# Gripping backbone on a VRR-NUC domain

How do you hold a surface that offers so much bare backbone? This site on a VRR-NUC domain-containing protein from Oceanospirillales combines an exposed strand, a glycine-rich loop and the end of a helix. A binder must replace the water around their polar groups while fitting the greasy side chains nearby. Every structure here is modeled, and every verdict on binding is a prediction from those models.

The target: MRDREGSEQAAFFNWLRVRHPAVFDMAYHVPNGGSRKGGQKEGARLKAQGVKAGVPDICIAIPRGGYFGLYIEFKATPPHNAVVSVTQKAWLEKLASQGYKSVLCKGFDALKAEVEAYLSLPVTRALRE

The starting minibinder: MKKRFLAVQKLGESDDLDNFEVYYVGEPSIKIKDLSKKELKLFKKLVKSNKSKDEIVVAEIKD

In silico complex, binder last:
């Protein structure tokens, strides 16, 4: 599957822009794959600038359902599943431990369904004390 | 370090406690009787703050 994952992710953001434009304005992709064109010096520079391996691909910075936001690790549609790395799994767990919803979605249909379900939840508001 | 949050959602127009759902964020709803004394106090604060079914009010459970 050459760039199947990237193509499905692009389709998701286009769908989001059309169907949920206000959500689109609060959603972004984290390009964890970083450029390999710069070699070791570029990797060190990006790390010094705060780039971290394994961060989930998609963030929706909108608090719903008691969560402070949604992070999604995205994989291409089965059966061409990539393996979820130890680092990616750790990131999903760390985000959950801090009050975010963090999920793995395989394919565009799962991604769309997850986002629609999340956006259907009431707004999260923190108690002021 | 894992943070835990208690969440309250108003289910109807009444302010009766039975019209609120309570849960640890990320887990299914729980019964009010299953809350610890500390959590029950927090739950009542959350209920008092939550005046709309269009929101879920949350607070961190501090040990």
């Amino acid at each position: 599957m050459r760039d199947r994952e990237g193509s499905e992710q692009a389709a998701f953001f286009n769908w989001l822009r059309v169907r949920h434009p206000a959500v689109f304005d609060m959603a972004y992709h984290v390009p964890n794959g970083g450029s390999r064109k710069g070699g070791q010096k570029e990797g060190a520079r990006l790390k010094a600038q705060g780039v971290k391996a394994g961060v989930p691909d998609i963030c929706i910075a909108i608090p719903r359902g008691g969560y402070f936001g949604l992070y999604i690790e995205f994989k291409a549609t089965p059966p061409h599943n990539a393996v979820v790395s130890v680092t990616q799994k750790a990131w999903l767990e760390k985000l959950a431990s801090q009050g975010y919803k963090s999920v793995l979605c395989k394919g565009f249909d799962a991604l769309k369904a997850e986002v629609e379900a999340y956006l259907s939840l009431p707004v999260t508001r923190a108690l002021r004390e | 370090m894992k943070k835990r949050f208690l969440a309250v959602q108003k289910l109807g127009e009444s302010d009766d406690l039975d019209n609120f759902e309570v849960y640890y964020v990320g887990e299914p709803s729980i019964k009010i009787k299953d809350l610890s004394k500390k959590e029950l106090k927090l739950f009542k604060k959350l209920v008092k703050s939550n005046k709309s079914k269009d929101e879920i009010v949350v607070a961190e459970i501090k040990d």

Each mutant is built from, and compared with, the best design so far: the incumbent. Mutations are always in the binder, which ends at residue 63; higher numbers belong to the target.

## Serine 49 to tryptophan

True or false: this mutant is predicted to bind less tightly than the incumbent. True, far less. Ser49, in the binder's helix, hydrogen-bonds to the target's Arg125 through both backbone and side chain. With tryptophan, no reliable complex emerges; perhaps the ring is too bulky.

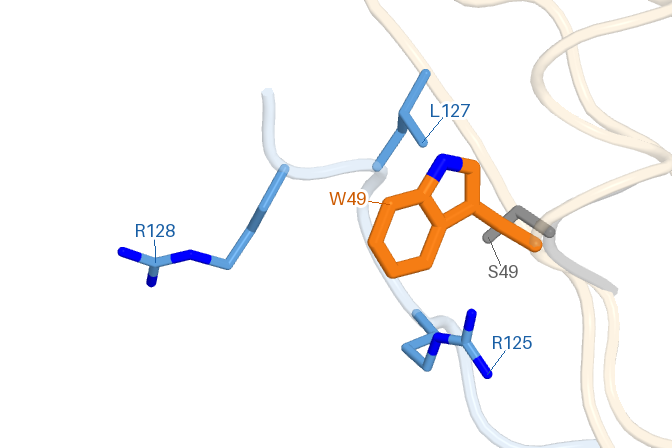
Serine 49 to tryptophan near Arg125, Leu127 and Arg128, with the old side chain gray, the new orange and target residues blue. Here and below, any dashes link polar atoms that lie close in one sampled model; the text follows the consensus of the predictions, so the two can differ.

## Serine 49 to lysine

Does lysine improve predicted recognition? No, recognition worsens sharply, and the binder's placement is again uncertain. Lysine brings positive charge toward Arg125, but both replacements may simply lack serine's compact hydroxyl.

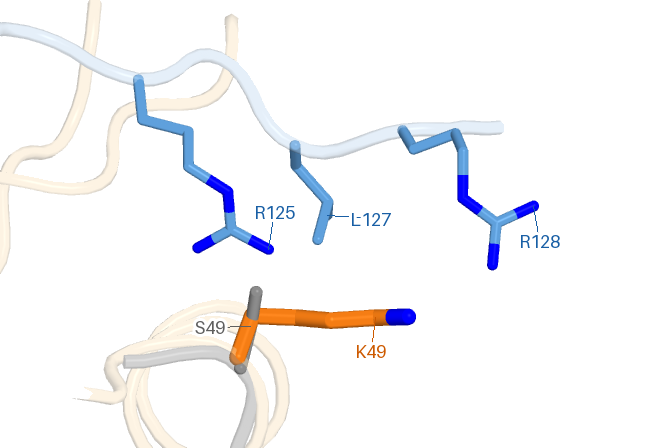
Serine 49 to lysine near Arg125, Leu127 and Arg128.

## Valine 25 to threonine

Is a colleague right to expect poorer binding here? No, predicted binding is stronger. Val25, in a binder loop, rests against Gly66 and Tyr67. Similarly shaped threonine keeps that fit and adds a hydrogen bond to Gly66's backbone, the likely source of the gain. This mutant becomes the incumbent.

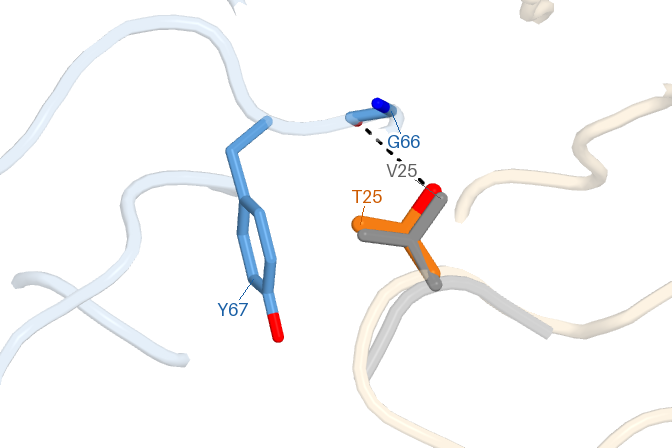
Valine 25 to threonine beside Gly66 and Tyr67.

## Threonine 25 to asparagine, isoleucine 56 to threonine

Would this pair make the binder better? Probably not; it looks worse. Asn25 loses the Gly66 bond. Thr56, in the binder's third strand, keeps its backbone pairing with Val123 and Arg125 but leaves Pro122. The binder's N-terminus also rearranges, so blame is hard to assign.

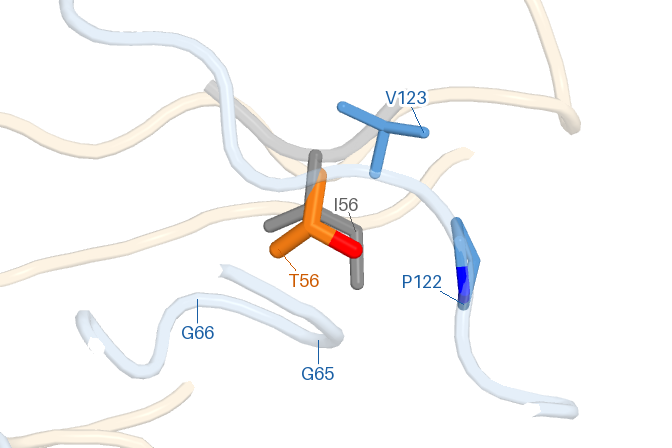
Isoleucine 56 to threonine near Gly65, Gly66, Pro122 and Val123.

## Threonine 25 to asparagine, alanine 59 to tyrosine

Is this mutant a predicted improvement? No, a step backward. Here Asn25 keeps the Gly66 bond, and Tyr59 adds Glu129 to alanine's contact with Leu127. Val57 loses touch with Arg125, but the contacts offer no clear explanation.

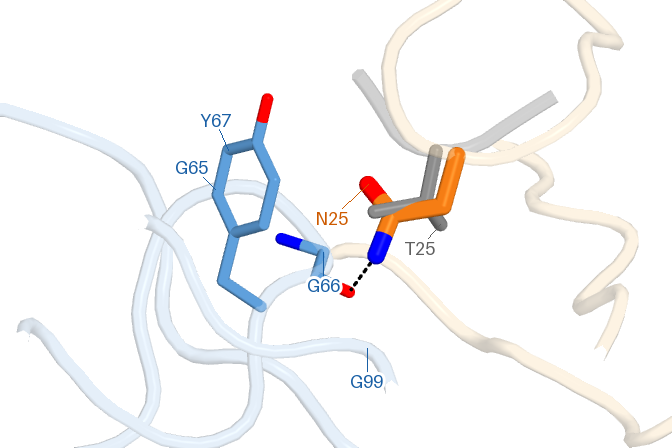
Threonine 25 to asparagine near Gly65, Gly66, Tyr67 and Gly99.

## Methionine 1 to phenylalanine, aspartate 54 to leucine, glutamate 55 to tyrosine

Do these mutations strengthen or weaken the modeled complex? They weaken it greatly, leaving no trustworthy arrangement. Met1 and Asp54 use their backbones to bond with Gln98 and Val123, while Glu55 forms a salt bridge with Arg125. Tyrosine cannot supply that charge, though any of the changes could be responsible.

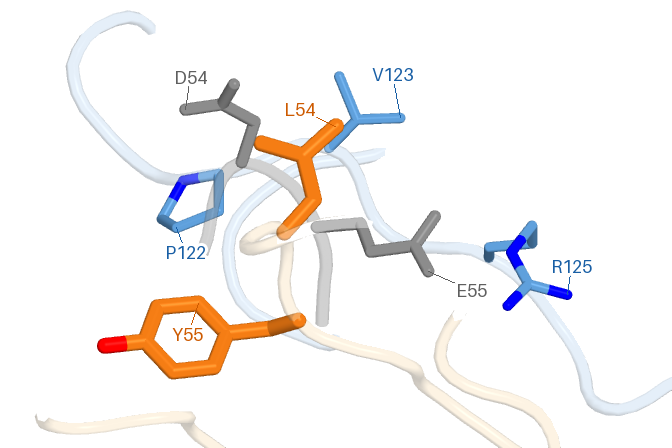
Glutamate 55 to tyrosine and aspartate 54 to leucine, overlaid on the earlier pose near Pro122, Val123 and Arg125.

## Lysine 3 to tyrosine, aspartate 54 to methionine, glutamate 55 to tyrosine

True or false: predicted binding falls. True, steeply, with no dependable docking. In the incumbent, Lys3 bonds backbone to backbone with Ser97 and lies against Gln98. This mutant again removes both acids at 54 and 55, a suggestive overlap that isolates neither.

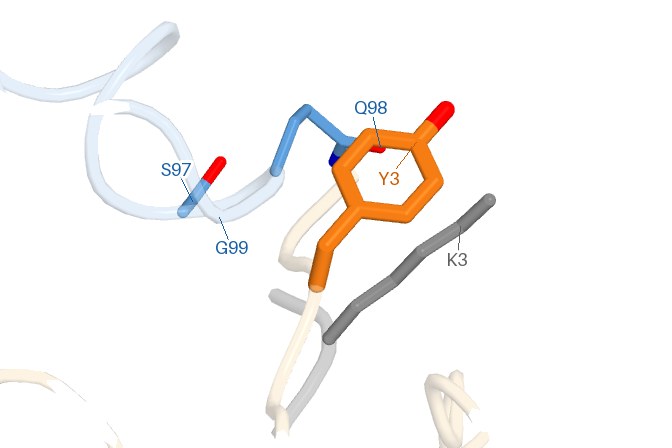
Lysine 3 to tyrosine, overlaid on the earlier pose near Ser97, Gln98 and Gly99.

## Lysine 2 to methionine, phenylalanine 5 to glutamine, glutamate 55 to proline

Does this trio improve modeled recognition? No, it is far worse, and the fit is unresolved. Lys2 touches Ser97, and Phe5, in the first strand, covers Phe68, Gln98 and Gly99. Glutamine gives up that aromatic surface, while proline removes Glu55's charge and may distort the third strand.

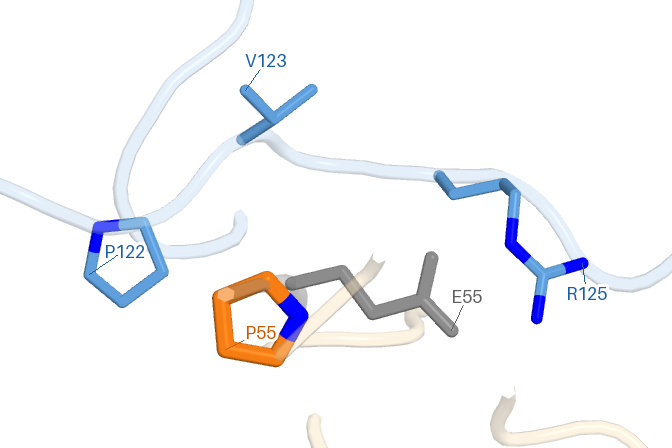
Glutamate 55 to proline, overlaid on the earlier pose near Pro122, Val123 and Arg125.

## Glutamine 9 to phenylalanine, valine 57 to isoleucine

Should we believe a colleague who expects weaker binding? Yes, the prediction agrees. Phe9 settles against Pro122, which glutamine only grazes, and Ile57 retains valine's contacts with Arg125 and Leu127. These contacts do not explain the decline.

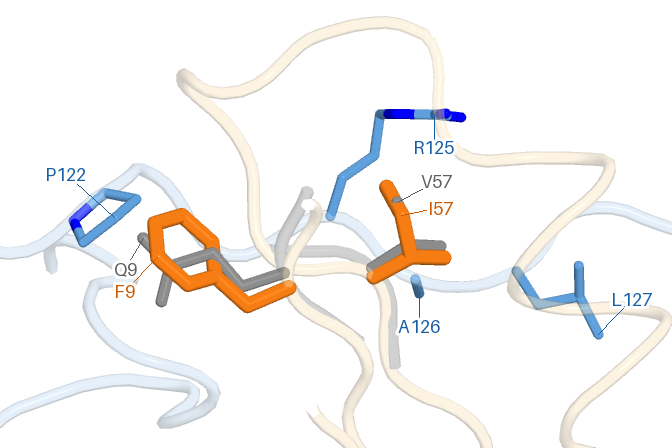
Valine 57 to isoleucine and glutamine 9 to phenylalanine near Pro122, Arg125, Ala126 and Leu127.

## Lysine 2 to serine, lysine 45 to phenylalanine, valine 58 to alanine

Would these changes help? Probably not; the mutant looks far worse and cannot be placed reliably. Val58 nestles against Gly66, Phe68 and Thr124 while pairing with the target strand, so alanine may leave a hollow. Changes at Lys2, beside Ser97, and Lys45, skimming Leu127, could also contribute.

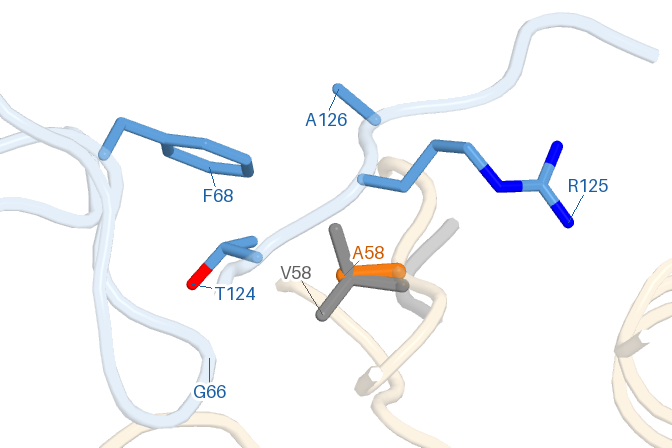
Valine 58 to alanine near Gly66, Phe68, Thr124, Arg125 and Ala126.

## Lysine 45 to alanine, aspartate 54 to threonine, valine 57 to isoleucine

Is this predicted to beat the incumbent? No, it loses ground. Position 45 still skims Leu127, Thr54 keeps the Val123 backbone bond, and Ile57 keeps valine's partners, leaving the loss unexplained. Isoleucine 57 has now appeared in two poorer mutants, but never alone.

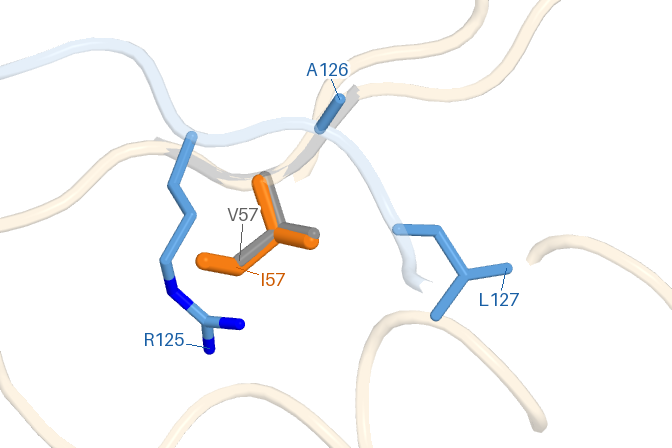
Valine 57 to isoleucine near Arg125, Ala126 and Leu127.

## Phenylalanine 5 to alanine, tyrosine 23 to leucine, leucine 42 to isoleucine

Is the predicted complex stronger or weaker? Much weaker, with no convincing orientation. Alanine removes the ring against Phe68, and leucine cannot make Tyr23's hydrogen bond to Gly65's backbone. Leu42 only brushes Leu127, although changing it could affect the binder's fold.

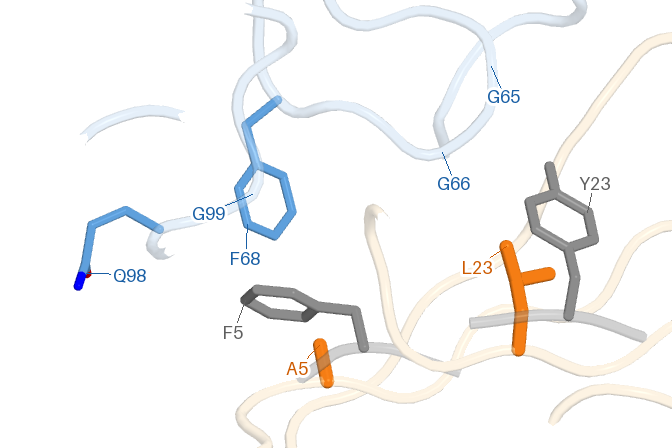
Phenylalanine 5 to alanine and tyrosine 23 to leucine near Gly65, Gly66, Phe68, Gln98 and Gly99.

## Glutamine 9 to valine, leucine 46 to methionine

True or false: this pair lowers predicted affinity. True. Val9 loses the faint Pro122 contact, while Met46 meets Leu127 as leucine does. Lys45 gains contact with Leu127 and Val57 leaves Arg125, so the helix may sit differently.

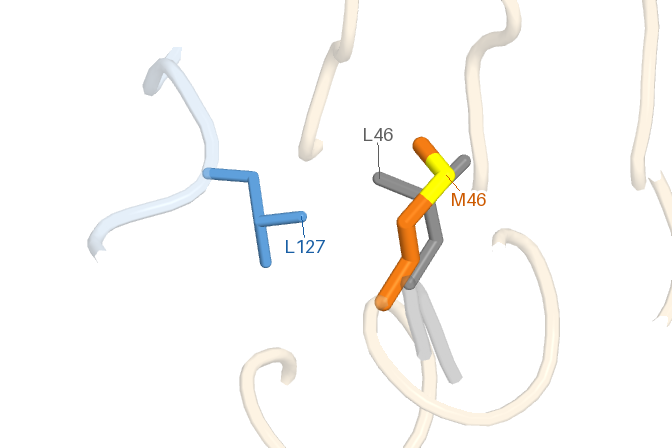
Leucine 46 to methionine beside Leu127.

## Phenylalanine 5 to methionine

Does methionine improve predicted recognition? No, recognition worsens. Met5 still reaches Phe68 but loses Gln98 and Gly99. This lone mutation suggests that a flat ring spans the patch better than a flexible chain.

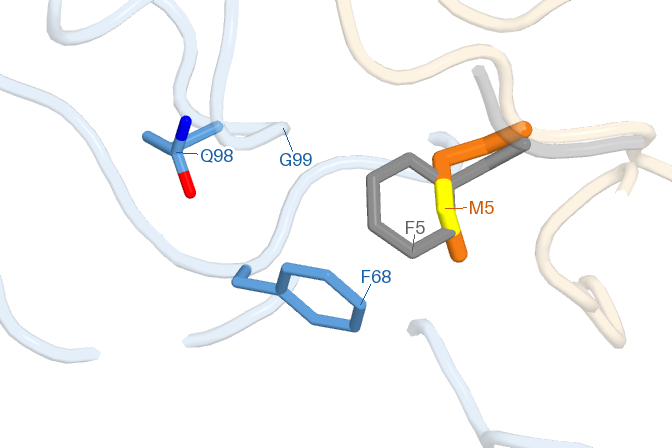
Phenylalanine 5 to methionine near Phe68, Gln98 and Gly99.

## Glutamine 9 to alanine

Would a colleague be right to forecast poorer binding? No, predicted binding is comparable. Alanine drops the glancing Pro122 contact, which apparently contributes little. The incumbent stays.

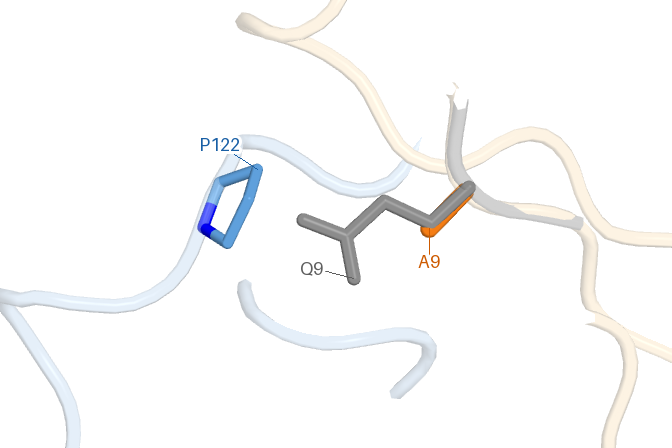
Glutamine 9 to alanine near Pro122.

## Tyrosine 23 to phenylalanine, lysine 53 to proline, isoleucine 56 to valine

Would this trio make a better binder? Probably, yes. Phe23, in the second strand, gives up the Gly65 hydrogen bond, evidently dispensable here. Val56 keeps isoleucine's backbone pairing and contacts with Gly65 and Pro122, and adds Gly66. Pro53, like lysine, only grazes Pro122 but may stiffen its loop. The credit cannot be divided, and all three carry forward.

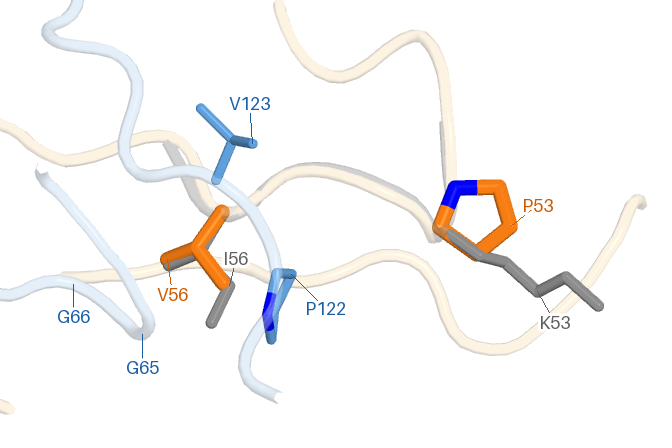
Isoleucine 56 to valine and lysine 53 to proline near Gly65, Gly66, Pro122 and Val123.

## Threonine 25 to tyrosine

Is tyrosine a predicted improvement? No, a large step backward, with no credible binding geometry. Threonine fits against Gly66 and Tyr67 and bonds to the glycine's backbone. Tyrosine's hydroxyl sits beyond a ring that probably crowds this loop.

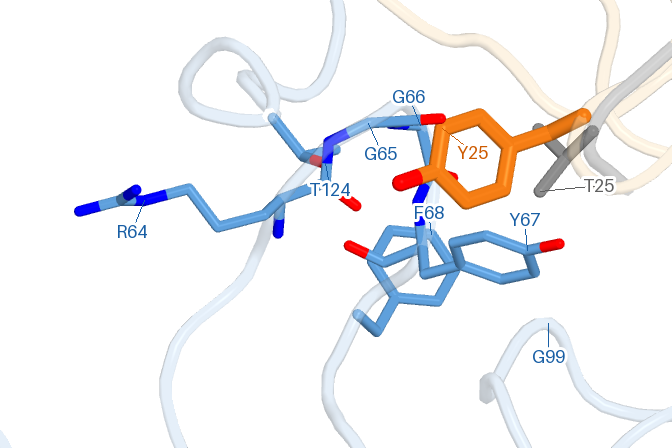
Threonine 25 to tyrosine, overlaid on the earlier pose near Gly65, Gly66, Tyr67 and Phe68.

## Lysine 37 to glutamate, aspartate 54 to glycine

Does this pair strengthen or weaken the modeled complex? It strengthens it, and both mutations carry forward. Helix position 37 has no lasting target contact either way. Gly54 loses the Val123 backbone bond, but Lys3 gains a hydrogen bond to Gln98, Phe23 closes on Gly65 as Val56 leaves it, and Glu55 shifts from Arg125 toward Val123. Glycine's flexibility may permit this resettling, though the charge reversal could matter too.

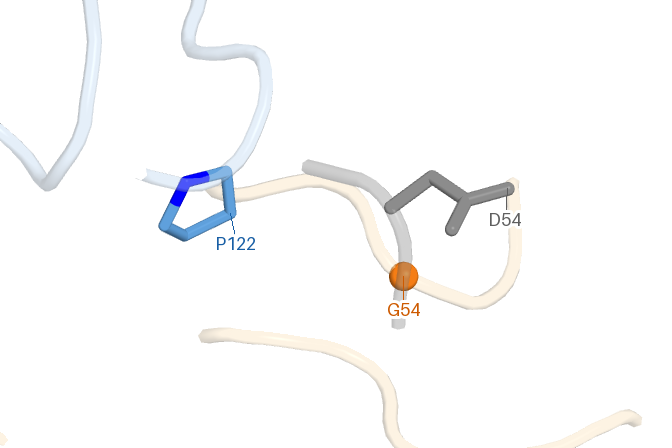
Aspartate 54 to glycine near Pro122.

## Phenylalanine 5 to tyrosine, asparagine 50 to serine, alanine 59 to serine

True or false: this mutant is expected to bind less tightly. True, by a wide margin. Tyr5 keeps phenylalanine's contacts and adds hydrogen bonds to the Ser97 and Gln98 backbones. Position 50 still skims Arg125, and Ser59 still meets Leu127. However, Lys2, Phe23 and Glu55 pull away from Ser97, Gly65 and Val123, with Glu55 returning toward Arg125. The new hydroxyls may cost more to dehydrate than they repay.

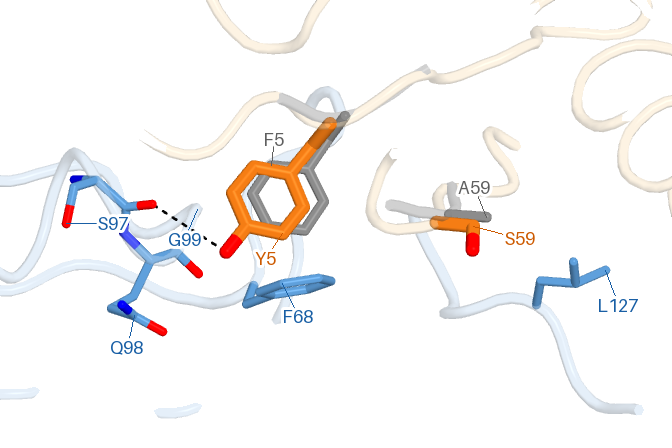
Phenylalanine 5 to tyrosine and alanine 59 to serine near Phe68, Ser97, Gln98, Gly99 and Leu127.

## What this target wants

The best design carries Phe23, Thr25, Glu37, Pro53, Gly54 and Val56. Its modeled interface is confident, and its predicted binding far exceeds the starting design's.

Its sequence: MKKRFLAVQKLGESDDLDNFEVFYTGEPSIKIKDLSEKELKLFKKLVKSNKSPGEVVVAEIKD

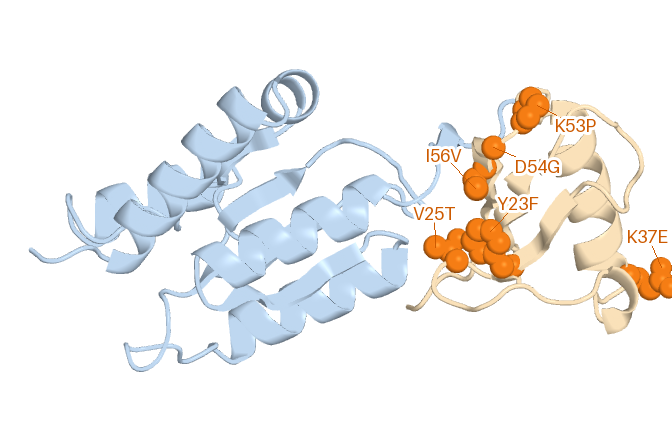
The final complex, with the target pale blue, the binder pale orange and changed side chains as orange spheres.

The predictions favor a binder strand paired with the target's Val123, Arg125 and Leu127, with compact hydrophobic side chains at 56 to 59 and Leu46 alongside. They favor phenylalanine at 5 over Phe68 and Gly99, and small hydroxyl-bearing residues at 25 and 49 for Gly66 and Arg125. The binder's N-terminus bonds to Ser97 and Gln98. Phe23, Pro53 and Gly54 work in combination, while position 9 tolerates alanine.

The models argue against large rings at 25 or 49, lysine at 49, and losing the ring at 5. Replacing Glu55 or shrinking Val58 also looks risky, though neither is tested alone. Extra contacts by themselves do not guarantee better predicted binding.